# Design review: an antibody Fv against Allochromatium TonB

The site on the energy transducer TonB from Allochromatium posed a problem of mixed chemistry. Nonpolar side chains lay among arginines, glutamines and backbone groups, so a binder had to cover greasy surface while compensating any polar group it stripped of water.

Target sequence: MTALQRAIARHQHYPAGARRHGQTGVATLAFVIESDGRLSQIRLAQSSGHASLDQAALQALARLGRFDPIPKSIGRSRWSLRIPIRFDLK

Starting Fv: VH: EVQLVESGGGLVQPDGSLRLSCAVSGYSVFLFYSWNWIRQAPGKGLEWVASVNPLWYTTYNPSVKGRITISRDDSKNTFYLQMNSLRAEDTAVYYCARADYEFFSIYLDVWGQGTLVTVSS VL: DIQLTQSPSSLSASVGDRVTITCRASQSVSPDEVNDHNWYQQKPGKAPKLLIYADTNLQSGVPSRFSGSGSGTDFTLTISSLQPEDFATYYCQQARGLTLTFGQGTKVEIK

Predicted starting complex, target first:
Amino acid sequence: MTALQRAIARHQHYPAGARRHGQTGVATLAFVIESDGRLSQIRLAQSSGHASLDQAALQALARLGRFDPIPKSIGRSRWSLRIPIRFDLK
Amino acid sequence: EVQLVESGGGLVQPDGSLRLSCAVSGYSVFLFYSWNWIRQAPGKGLEWVASVNPLWYTTYNPSVKGRITISRDDSKNTFYLQMNSLRAEDTAVYYCARADYEFFSIYLDVWGQGTLVTVSS
Amino acid sequence: DIQLTQSPSSLSASVGDRVTITCRASQSVSPDEVNDHNWYQQKPGKAPKLLIYADTNLQSGVPSRFSGSGSGTDFTLTISSLQPEDFATYYCQQARGLTLTFGQGTKVEIK
Repeated sequence: MTALQRAIARHQHYPAGARRHGQTGVATLAFVIESDGRLSQIRLAQSSGHASLDQAALQALARLGRFDPIPKSIGRSRWSLRIPIRFDLK
Repeated sequence: EVQLVESGGGLVQPDGSLRLSCAVSGYSVFLFYSWNWIRQAPGKGLEWVASVNPLWYTTYNPSVKGRITISRDDSKNTFYLQMNSLRAEDTAVYYCARADYEFFSIYLDVWGQGTLVTVSS
Repeated sequence: DIQLTQSPSSLSASVGDRVTITCRASQSVSPDEVNDHNWYQQKPGKAPKLLIYADTNLQSGVPSRFSGSGSGTDFTLTISSLQPEDFATYYCQQARGLTLTFGQGTKVEIK
């Protein structure tokens, strides 16, 4: 698991109502990492099927807010990504 | 500047296995882009098969799930498509392609030349 | 599953004609999803080539006679003045989450 994946997971919270009702799914988010590491343009790329899970995924990225700056040697000033945020009950 | 070259196609028996390779030059496979396989059966349209992104997430077309695996080897600047339990409907030209995420889209901006896989009866 | 249906499946036109190809998604999944569309050109025996990305953006090196537009589930590719080198098959493509879907293609033949 990458450092970015671990950072996102630390801010992910399972909504209590969704857990209580057995709701699961995968919300896919689209976002940008700016050159200074700020996360921007956070949007839903594909719904999990449950609004509460979708909002929880969006909030995880919003709470993280920042990641590592993009190394200058890479030659890009912005990094657009999509990432799946999984909500499973076990 | 960026170049993708497929290899490993050929004739294979039903239920056989084949591994396709996509060698990337002019850019590193572990940076920024997703790396994809797209296939095209003779006389048919394009069908996306699989992706791997810089975060190592792999995604598959449901039509091939369970039989096909995409992987990448950063040390060889190469990514692969492992195909198992091959069937006649897997006969196609297989393209590798790079996808970018700009403007909140996933679009395939660099393509290889394609390699033909034929599954004979 | 989302399918992209292109209209027409094939067409014949003369050099200089305005050509419009439409791509429609079979169903809407969620109003909150990001679903930009892309267009590709493929000539016989060649790999596809990106023309338009993210609905309206012209890829570098693509002639300005190509343009894209769209809203909701309907997207169009327009060739404002068809040239002999535009004889090809055109594909639309959408990304849903991390999955990619292509339309069935539109073959453009020049009379």

All structures and outcomes here were predicted by a model, and none was measured. Binder residues carry H: or L: for the heavy or light chain, and target residues have no prefix. Numbering is sequential along each chain and follows no antibody scheme. Each variant was built on, and compared with, the incumbent, the best design at that point.

## 1. L:Gly97Ser

Against the starting design, L:Gly97Ser was predicted to bind far more weakly. The backbone of this CDR-L3 glycine had hydrogen-bonded to Arg82, and the variant could not be placed reliably on the target. Perhaps the loop needed glycine's small size or backbone freedom. Glycine stayed.

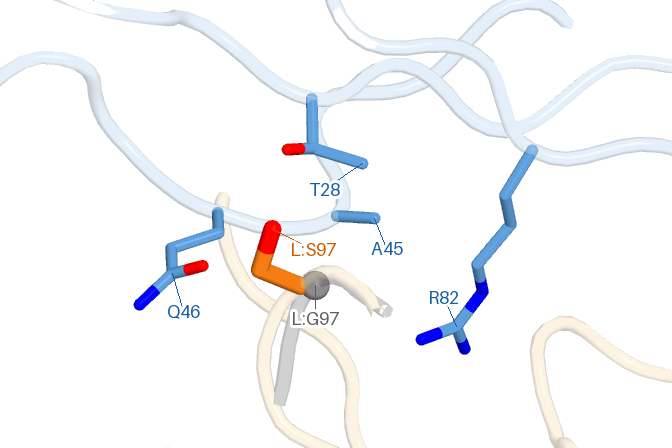
L:Gly97Ser is laid onto the earlier design's pose, with the old residue gray, the new orange, and target Thr28, Ala45, Gln46 and Arg82 blue. Throughout, dashed lines are the polar contacts of just the one model drawn; the text goes by what most predictions agree on, which may be fewer bonds.

## 2. H:Phe32Glu + H:Tyr33Asp

If H:Phe32Glu + H:Tyr33Asp was introduced, binding was predicted to weaken. In CDR-H1, the phenylalanine had rested against Ile74, Arg76 and Trp79, while the tyrosine hydrogen-bonded to Arg76. No trustworthy pose emerged. Carboxylates may have suited this partly greasy patch poorly despite its arginine, but neither replacement could be blamed alone. Both were dropped.

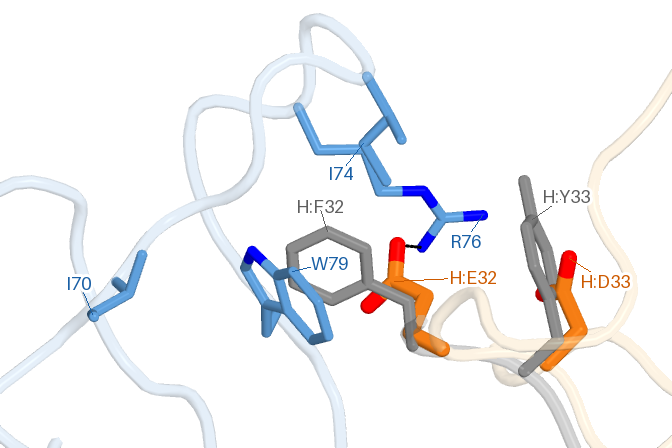
H:Phe32Glu + H:Tyr33Asp is shown with target Ile70, Ile74, Arg76 and Trp79.

## 3. L:Leu98Lys

L:Leu98Lys likely disfavored complex formation by a wide margin. The CDR-L3 leucine had lain against Arg82 and Pro84, whereas lysine left the binding mode uncertain. A positive charge beside the arginine was a plausible cause, and leucine was retained.

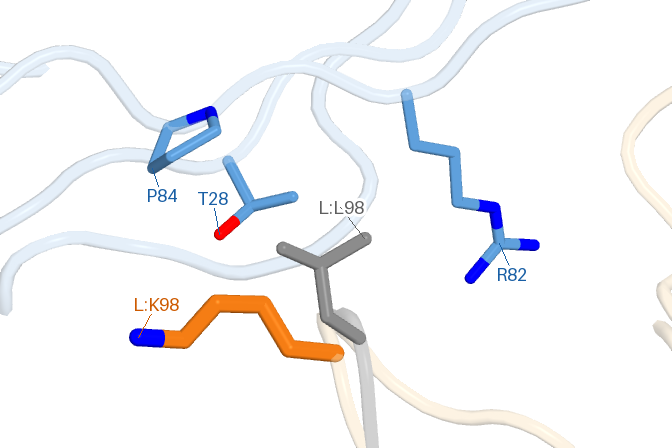
L:Leu98Lys is shown with target Thr28, Arg82 and Pro84.

## 4. H:Phe32Leu

H:Phe32Leu was expected to leave affinity intact. Leucine still covered Ile74, Arg76 and Trp79, although the position's backbone hydrogen bond to Trp79 disappeared. Elsewhere, L:Glu33 settled against Ser47. A sizeable nonpolar side chain apparently sufficed without aromaticity, but it offered no gain and was not adopted.

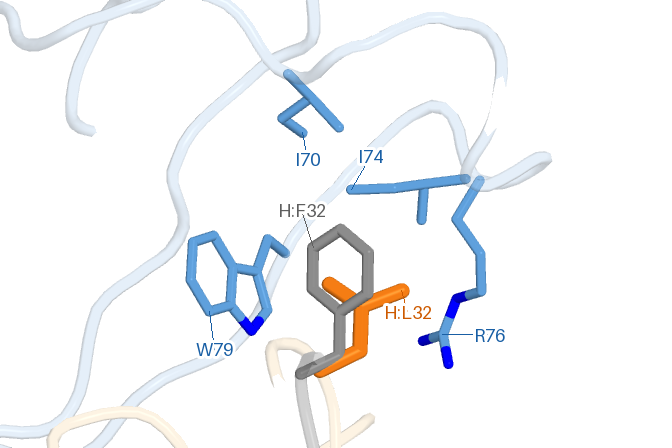
H:Phe32Leu appears beside target Ile70, Ile74, Arg76 and Trp79.

## 5. H:Ser105Thr

With H:Ser105Thr, computed binding came out about equal to the incumbent's. Either CDR-H3 residue only grazed Arg82. H:Phe103 took over the Gln41 contact from H:Phe104, which also lost its backbone hydrogen bond to Arg82, and the H:Glu102 salt bridge to Arg76 opened. These shifts had little net effect, and the incumbent stood.

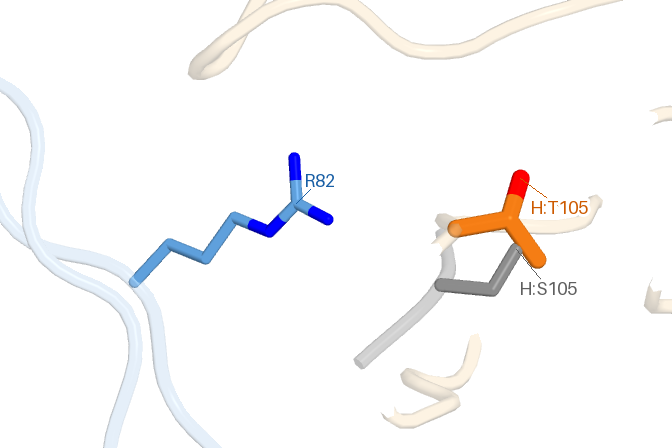
H:Ser105Thr is shown with target Arg82.

## 6. H:Phe32Leu + L:Val34Asn

Relative to the incumbent, H:Phe32Leu + L:Val34Asn gave far weaker predicted binding, and no dependable pose. The CDR-L1 valine had contacted Arg43 and hydrogen-bonded to Leu44, backbone to backbone. Since H:Phe32Leu alone had been tolerated at the Trp79 patch, suspicion fell on the polar asparagine, by itself or in combination. Neither was kept.

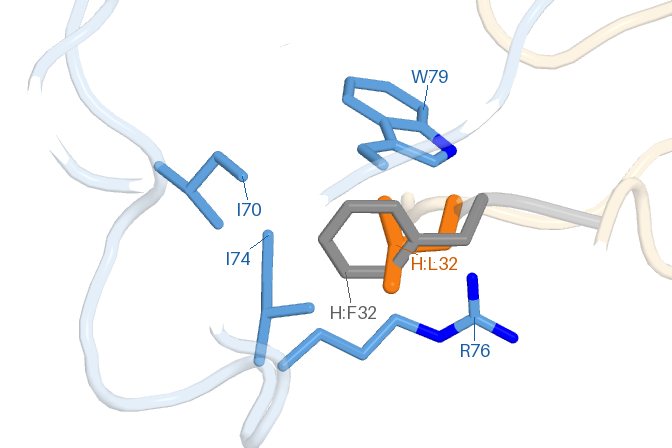
H:Phe32Leu is shown with target Ile70, Ile74, Arg76 and Trp79.

## 7. H:Asn53Gln + H:Phe104Thr

When H:Asn53Gln + H:Phe104Thr was introduced, binding was predicted to improve. In CDR-H2, H:Asn53 had brushed Arg82, while glutamine made no lasting contact. In CDR-H3, threonine gave up the ring's contacts with Ala30, Phe31 and Gln41 but preserved the backbone hydrogen bond to Arg82.

L:Asn35 and the backbone of L:Ala95 gained hydrogen bonds to Arg82, while H:Pro54 left Trp79 and H:Glu102 lost its Arg76 salt bridge. A smaller residue may have let the light chain close around Arg82, though neither replacement was tested alone. This variant became the incumbent.

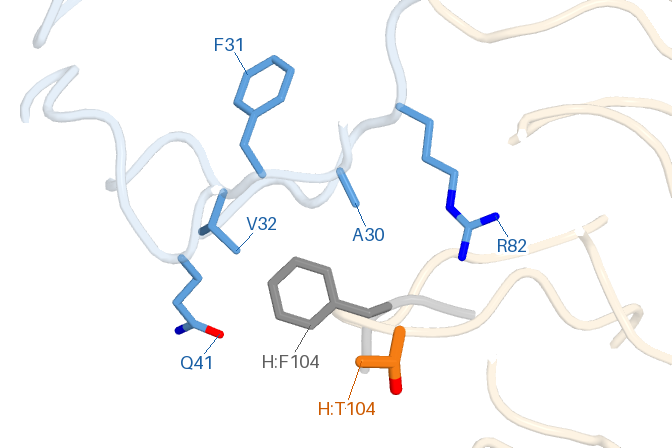
H:Phe104Thr appears among target Ala30, Phe31, Val32, Gln41 and Arg82.

## 8. H:Phe103Trp

H:Phe103Trp likely disfavored complex formation. The larger CDR-H3 ring kept its Gln41 contact and reached Arg43, while H:Leu55 met Trp79. These added contacts did not explain the decline. Phenylalanine remained.

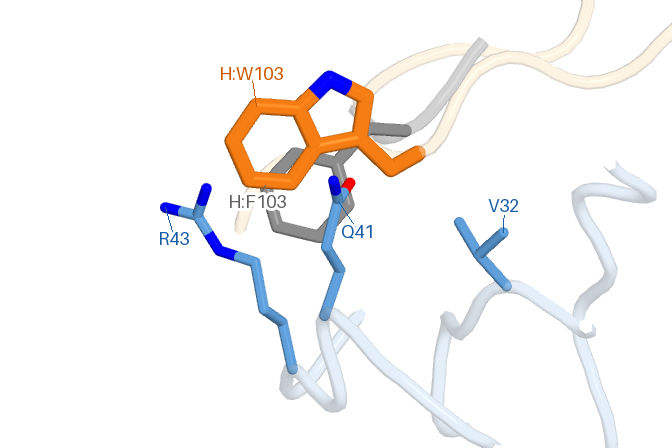
H:Phe103Trp is shown with target Val32, Gln41 and Arg43.

## 9. H:Ser105Tyr

H:Ser105Tyr was expected to raise affinity. Serine had skimmed Arg82, and tyrosine merely skimmed Arg43. Elsewhere, H:Val29 gained contact with Ile74, H:Phe32 with Ile70 and H:Leu55 with Trp79, while H:Tyr101 left Arg82 and L:Asn35 lost hydrogen bonds to Ala45 and Arg82. The benefit seemed indirect: the bulky ring may have reseated the heavy chain as threonine had not. Tyrosine was carried forward.

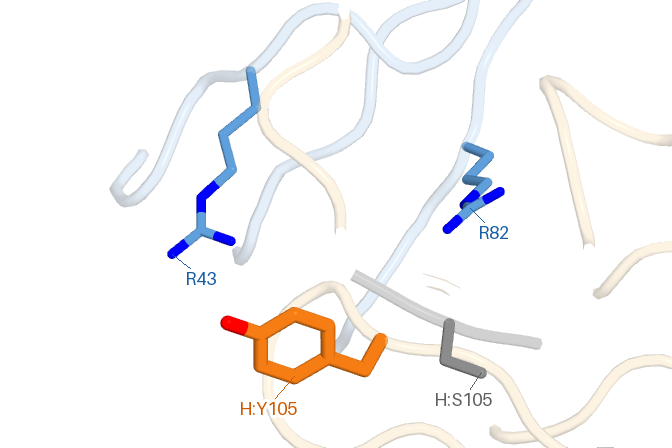
H:Ser105Tyr appears with target Arg43 and Arg82.

## 10. H:Phe32Gly

With H:Phe32Gly, modelled binding came out far weaker than the incumbent's. The ring had nestled among Ile70, Ile74, Arg76 and Trp79, whereas glycine scarcely reached Arg76 and Trp79. H:Leu31 moved against Ile74 but lost its backbone hydrogen bond to Trp79. Given leucine's earlier tolerance at this position, missing nonpolar bulk was the probable cause. The variant was rejected.

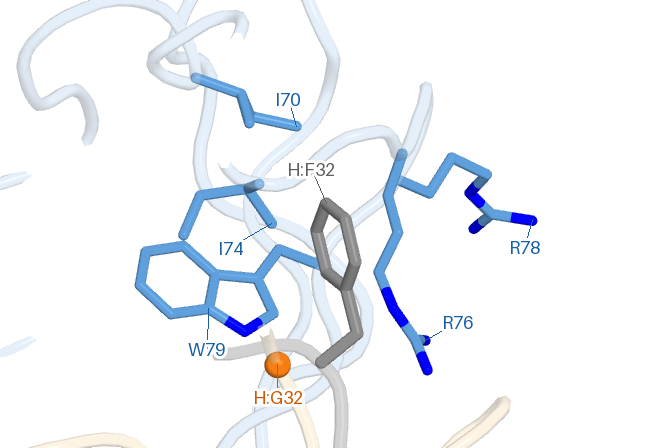
H:Phe32Gly is shown with target Ile70, Ile74, Arg76, Arg78 and Trp79.

## 11. L:Leu98Arg

Compared with the incumbent, L:Leu98Arg was far weaker in predicted binding. Leucine had contacted Thr28, Arg82 and Pro84, and arginine yielded no credible placement. As with lysine, a long cation seemed ill suited to a snug spot beside Arg82. Leucine stayed.

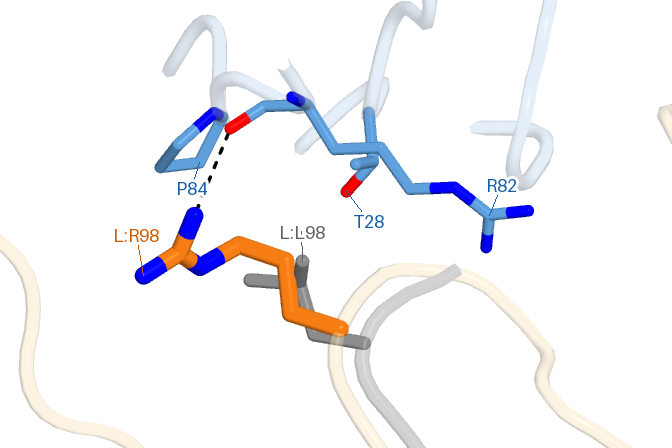
L:Leu98Arg appears beside target Thr28, Arg82 and Pro84.

## 12. H:Tyr57Asn

If H:Tyr57Asn was introduced, binding was predicted to weaken sharply. The CDR-H2 tyrosine had hydrogen-bonded to Gln5 and lain across Gln5, Ile83 and Pro84. Asparagine kept only a faint touch on Pro84, and elsewhere H:Phe32 left Ile70 and H:Thr104 left Arg43. The short amide presumably lacked the ring's reach and surface, and was discarded.

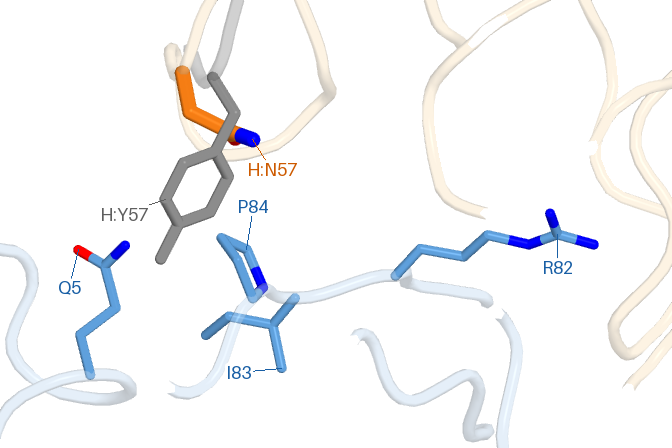
H:Tyr57Asn is shown with target Gln5, Arg82, Ile83 and Pro84.

## 13. L:Asp32Glu

L:Asp32Glu likely left complex formation unaffected. Both acids sat at the fringe of Arg43 and Leu44, so extra length in CDR-L1 apparently bought nothing. H:Thr104 lost its hold on Arg43 without evident cost. The incumbent was unchanged.

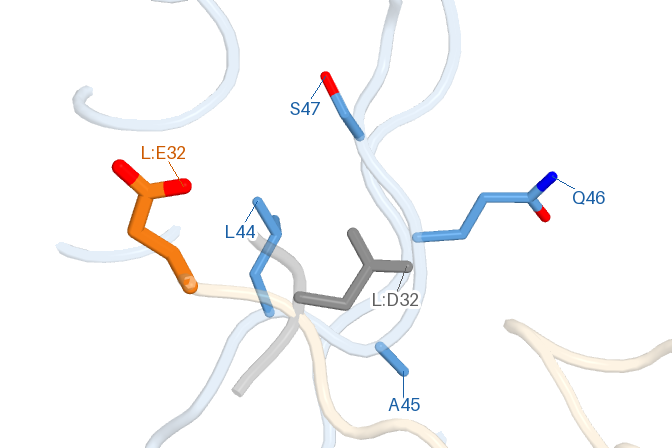
L:Asp32Glu appears with target Leu44, Ala45, Gln46 and Ser47.

## 14. L:Arg96Tyr

L:Arg96Tyr was expected to raise affinity. Both CDR-L3 side chains leaned on Gln46, and H:Val29 lost contact with Ile74, so the contacts offered no clear explanation. Removing a positive charge near an arginine-rich surface may have helped. This variant became the incumbent.

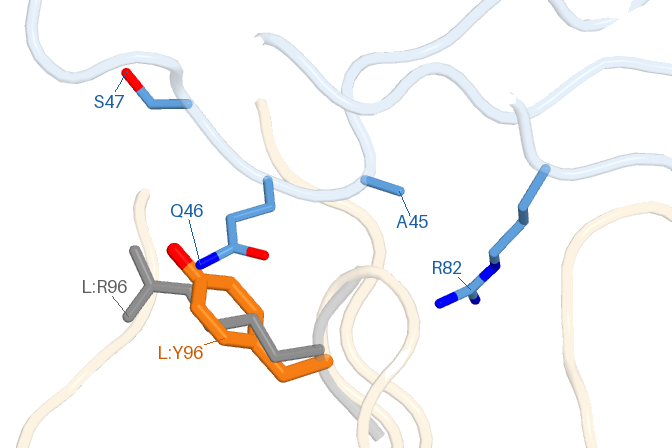
L:Arg96Tyr is shown with target Ala45, Gln46, Ser47 and Arg82.

## 15. H:Tyr101Asn

With H:Tyr101Asn, predicted binding came out weaker than the incumbent's. This CDR-H3 position stayed against Ser80 and added a backbone hydrogen bond to it. However, H:Phe103 withdrew from Val32 and Gln41, and L:Leu98 from Thr28, while H:Thr104 met Phe31. The tyrosine may have supported neighboring contacts, and it was retained.

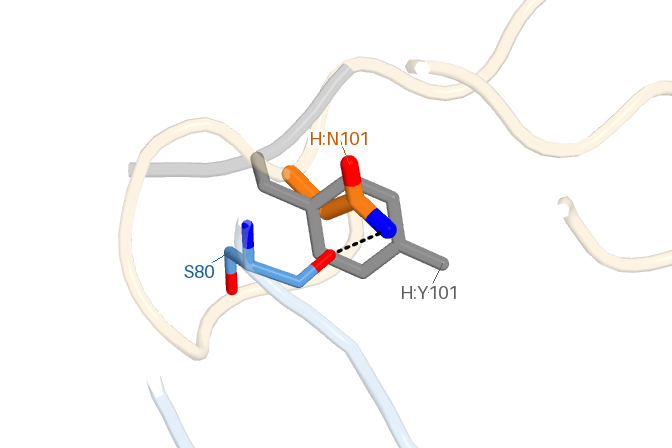
H:Tyr101Asn appears beside target Ser80.

## 16. H:Leu31Gly + H:Tyr57Leu

Against the incumbent, H:Leu31Gly + H:Tyr57Leu was computed to bind far more weakly. Glycine preserved the CDR-H1 backbone hydrogen bond to Trp79. The new leucine kept Ile83 but exchanged Gln5 and Pro84 for Thr2 and Leu81, forfeiting tyrosine's hydrogen bond. H:Phe32 slipped from Ile74 and Trp79 toward Arg78, suggesting a broader shift that could not be assigned to either replacement. Both were dropped.

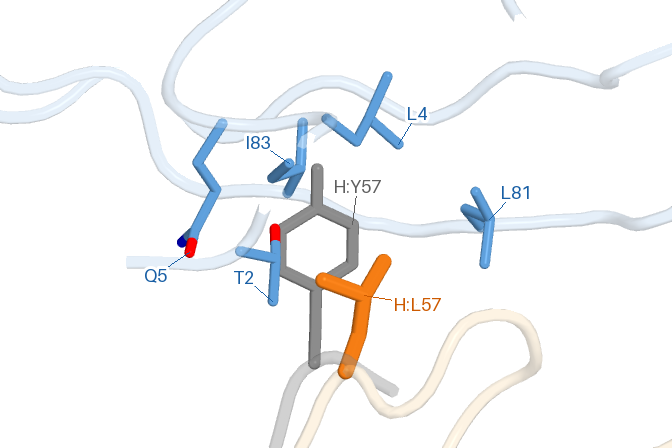
H:Tyr57Leu is shown with the old binder laid onto the new pose, beside target Thr2, Leu4, Gln5, Leu81 and Ile83.

## 17. H:Phe32Gly

When H:Phe32Gly was introduced into the incumbent now carrying L:Tyr96, binding was again predicted to weaken greatly. Close contact with Ile70, Ile74, Arg76 and Trp79 dwindled to a glancing approach to Arg76 and Trp79. H:Leu31 again reached Ile74 but apparently could not stand in for the ring. Phenylalanine stayed.

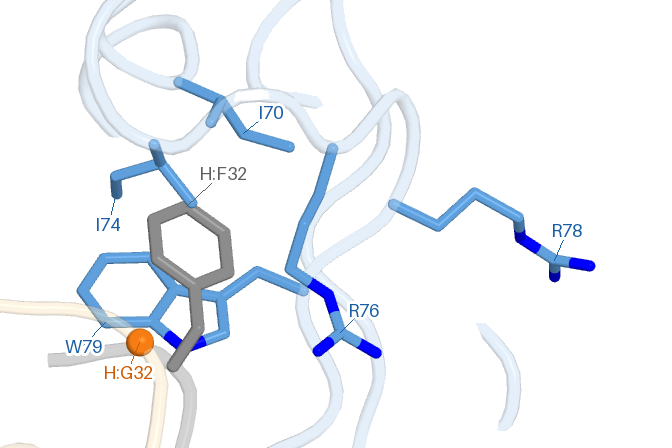
H:Phe32Gly appears among target Ile70, Ile74, Arg76, Arg78 and Trp79.

## 18. H:Asp100Asn

H:Asp100Asn likely disfavored complex formation severely. The CDR-H3 aspartate had formed a salt bridge with Arg76, which asparagine hardly touched. H:Leu55 also left Leu81, and H:Phe103 left Val32. Because aspartate and asparagine are similar in size, the result pointed to charge. Aspartate was kept.

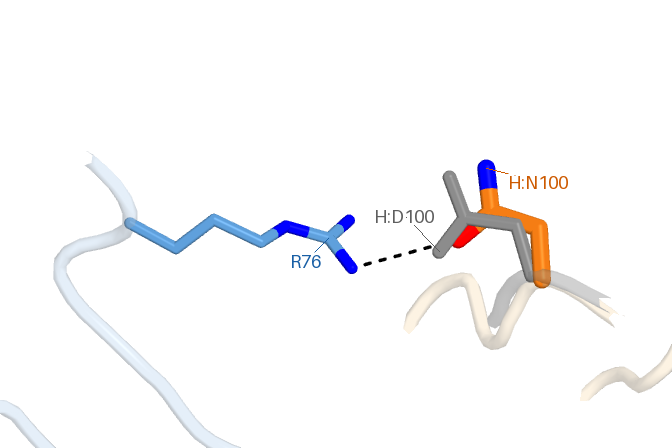
H:Asp100Asn is shown with target Arg76.

## The resulting design

The best design carried H:Asn53Gln + H:Phe104Thr + H:Ser105Tyr + L:Arg96Tyr. It was predicted to bind far better than the start, with a confidently modelled interface.

Final Fv: VH: EVQLVESGGGLVQPDGSLRLSCAVSGYSVFLFYSWNWIRQAPGKGLEWVASVQPLWYTTYNPSVKGRITISRDDSKNTFYLQMNSLRAEDTAVYYCARADYEFTYIYLDVWGQGTLVTVSS VL: DIQLTQSPSSLSASVGDRVTITCRASQSVSPDEVNDHNWYQQKPGKAPKLLIYADTNLQSGVPSRFSGSGSGTDFTLTISSLQPEDFATYYCQQAYGLTLTFGQGTKVEIK

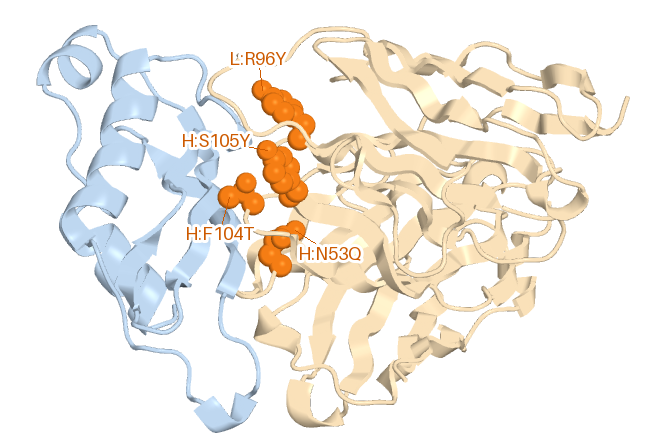
The whole final complex is shown with the target pale blue, the binder pale orange and side chains that differ from the start as orange spheres.

## What the target wanted

The predictions favored a large nonpolar side chain at H:32 against Ile70, Ile74 and Trp79, tyrosine at H:57 spanning Gln5 and Pro84, and a carboxylate at H:100 facing Arg76. Around Arg82 they favored glycine at L:97 and leucine at L:98, with the H:Thr104 backbone and an L:Asp36 salt bridge also engaging that arginine in the final model. Tyrosine was preferred at H:101, H:105 and L:96, probably in part for indirect reasons, while H:Gln53 and H:Thr104 were supported only as a pair.

The predictions argued against cations at L:98, serine at L:97, removing the H:32 side chain, neutralizing H:100, shortening H:57 or H:101 to asparagine, and enlarging H:103 to tryptophan. Acids at H:32 and H:33, and asparagine in place of L:Val34, also looked best avoided, though that evidence came only from combined replacements.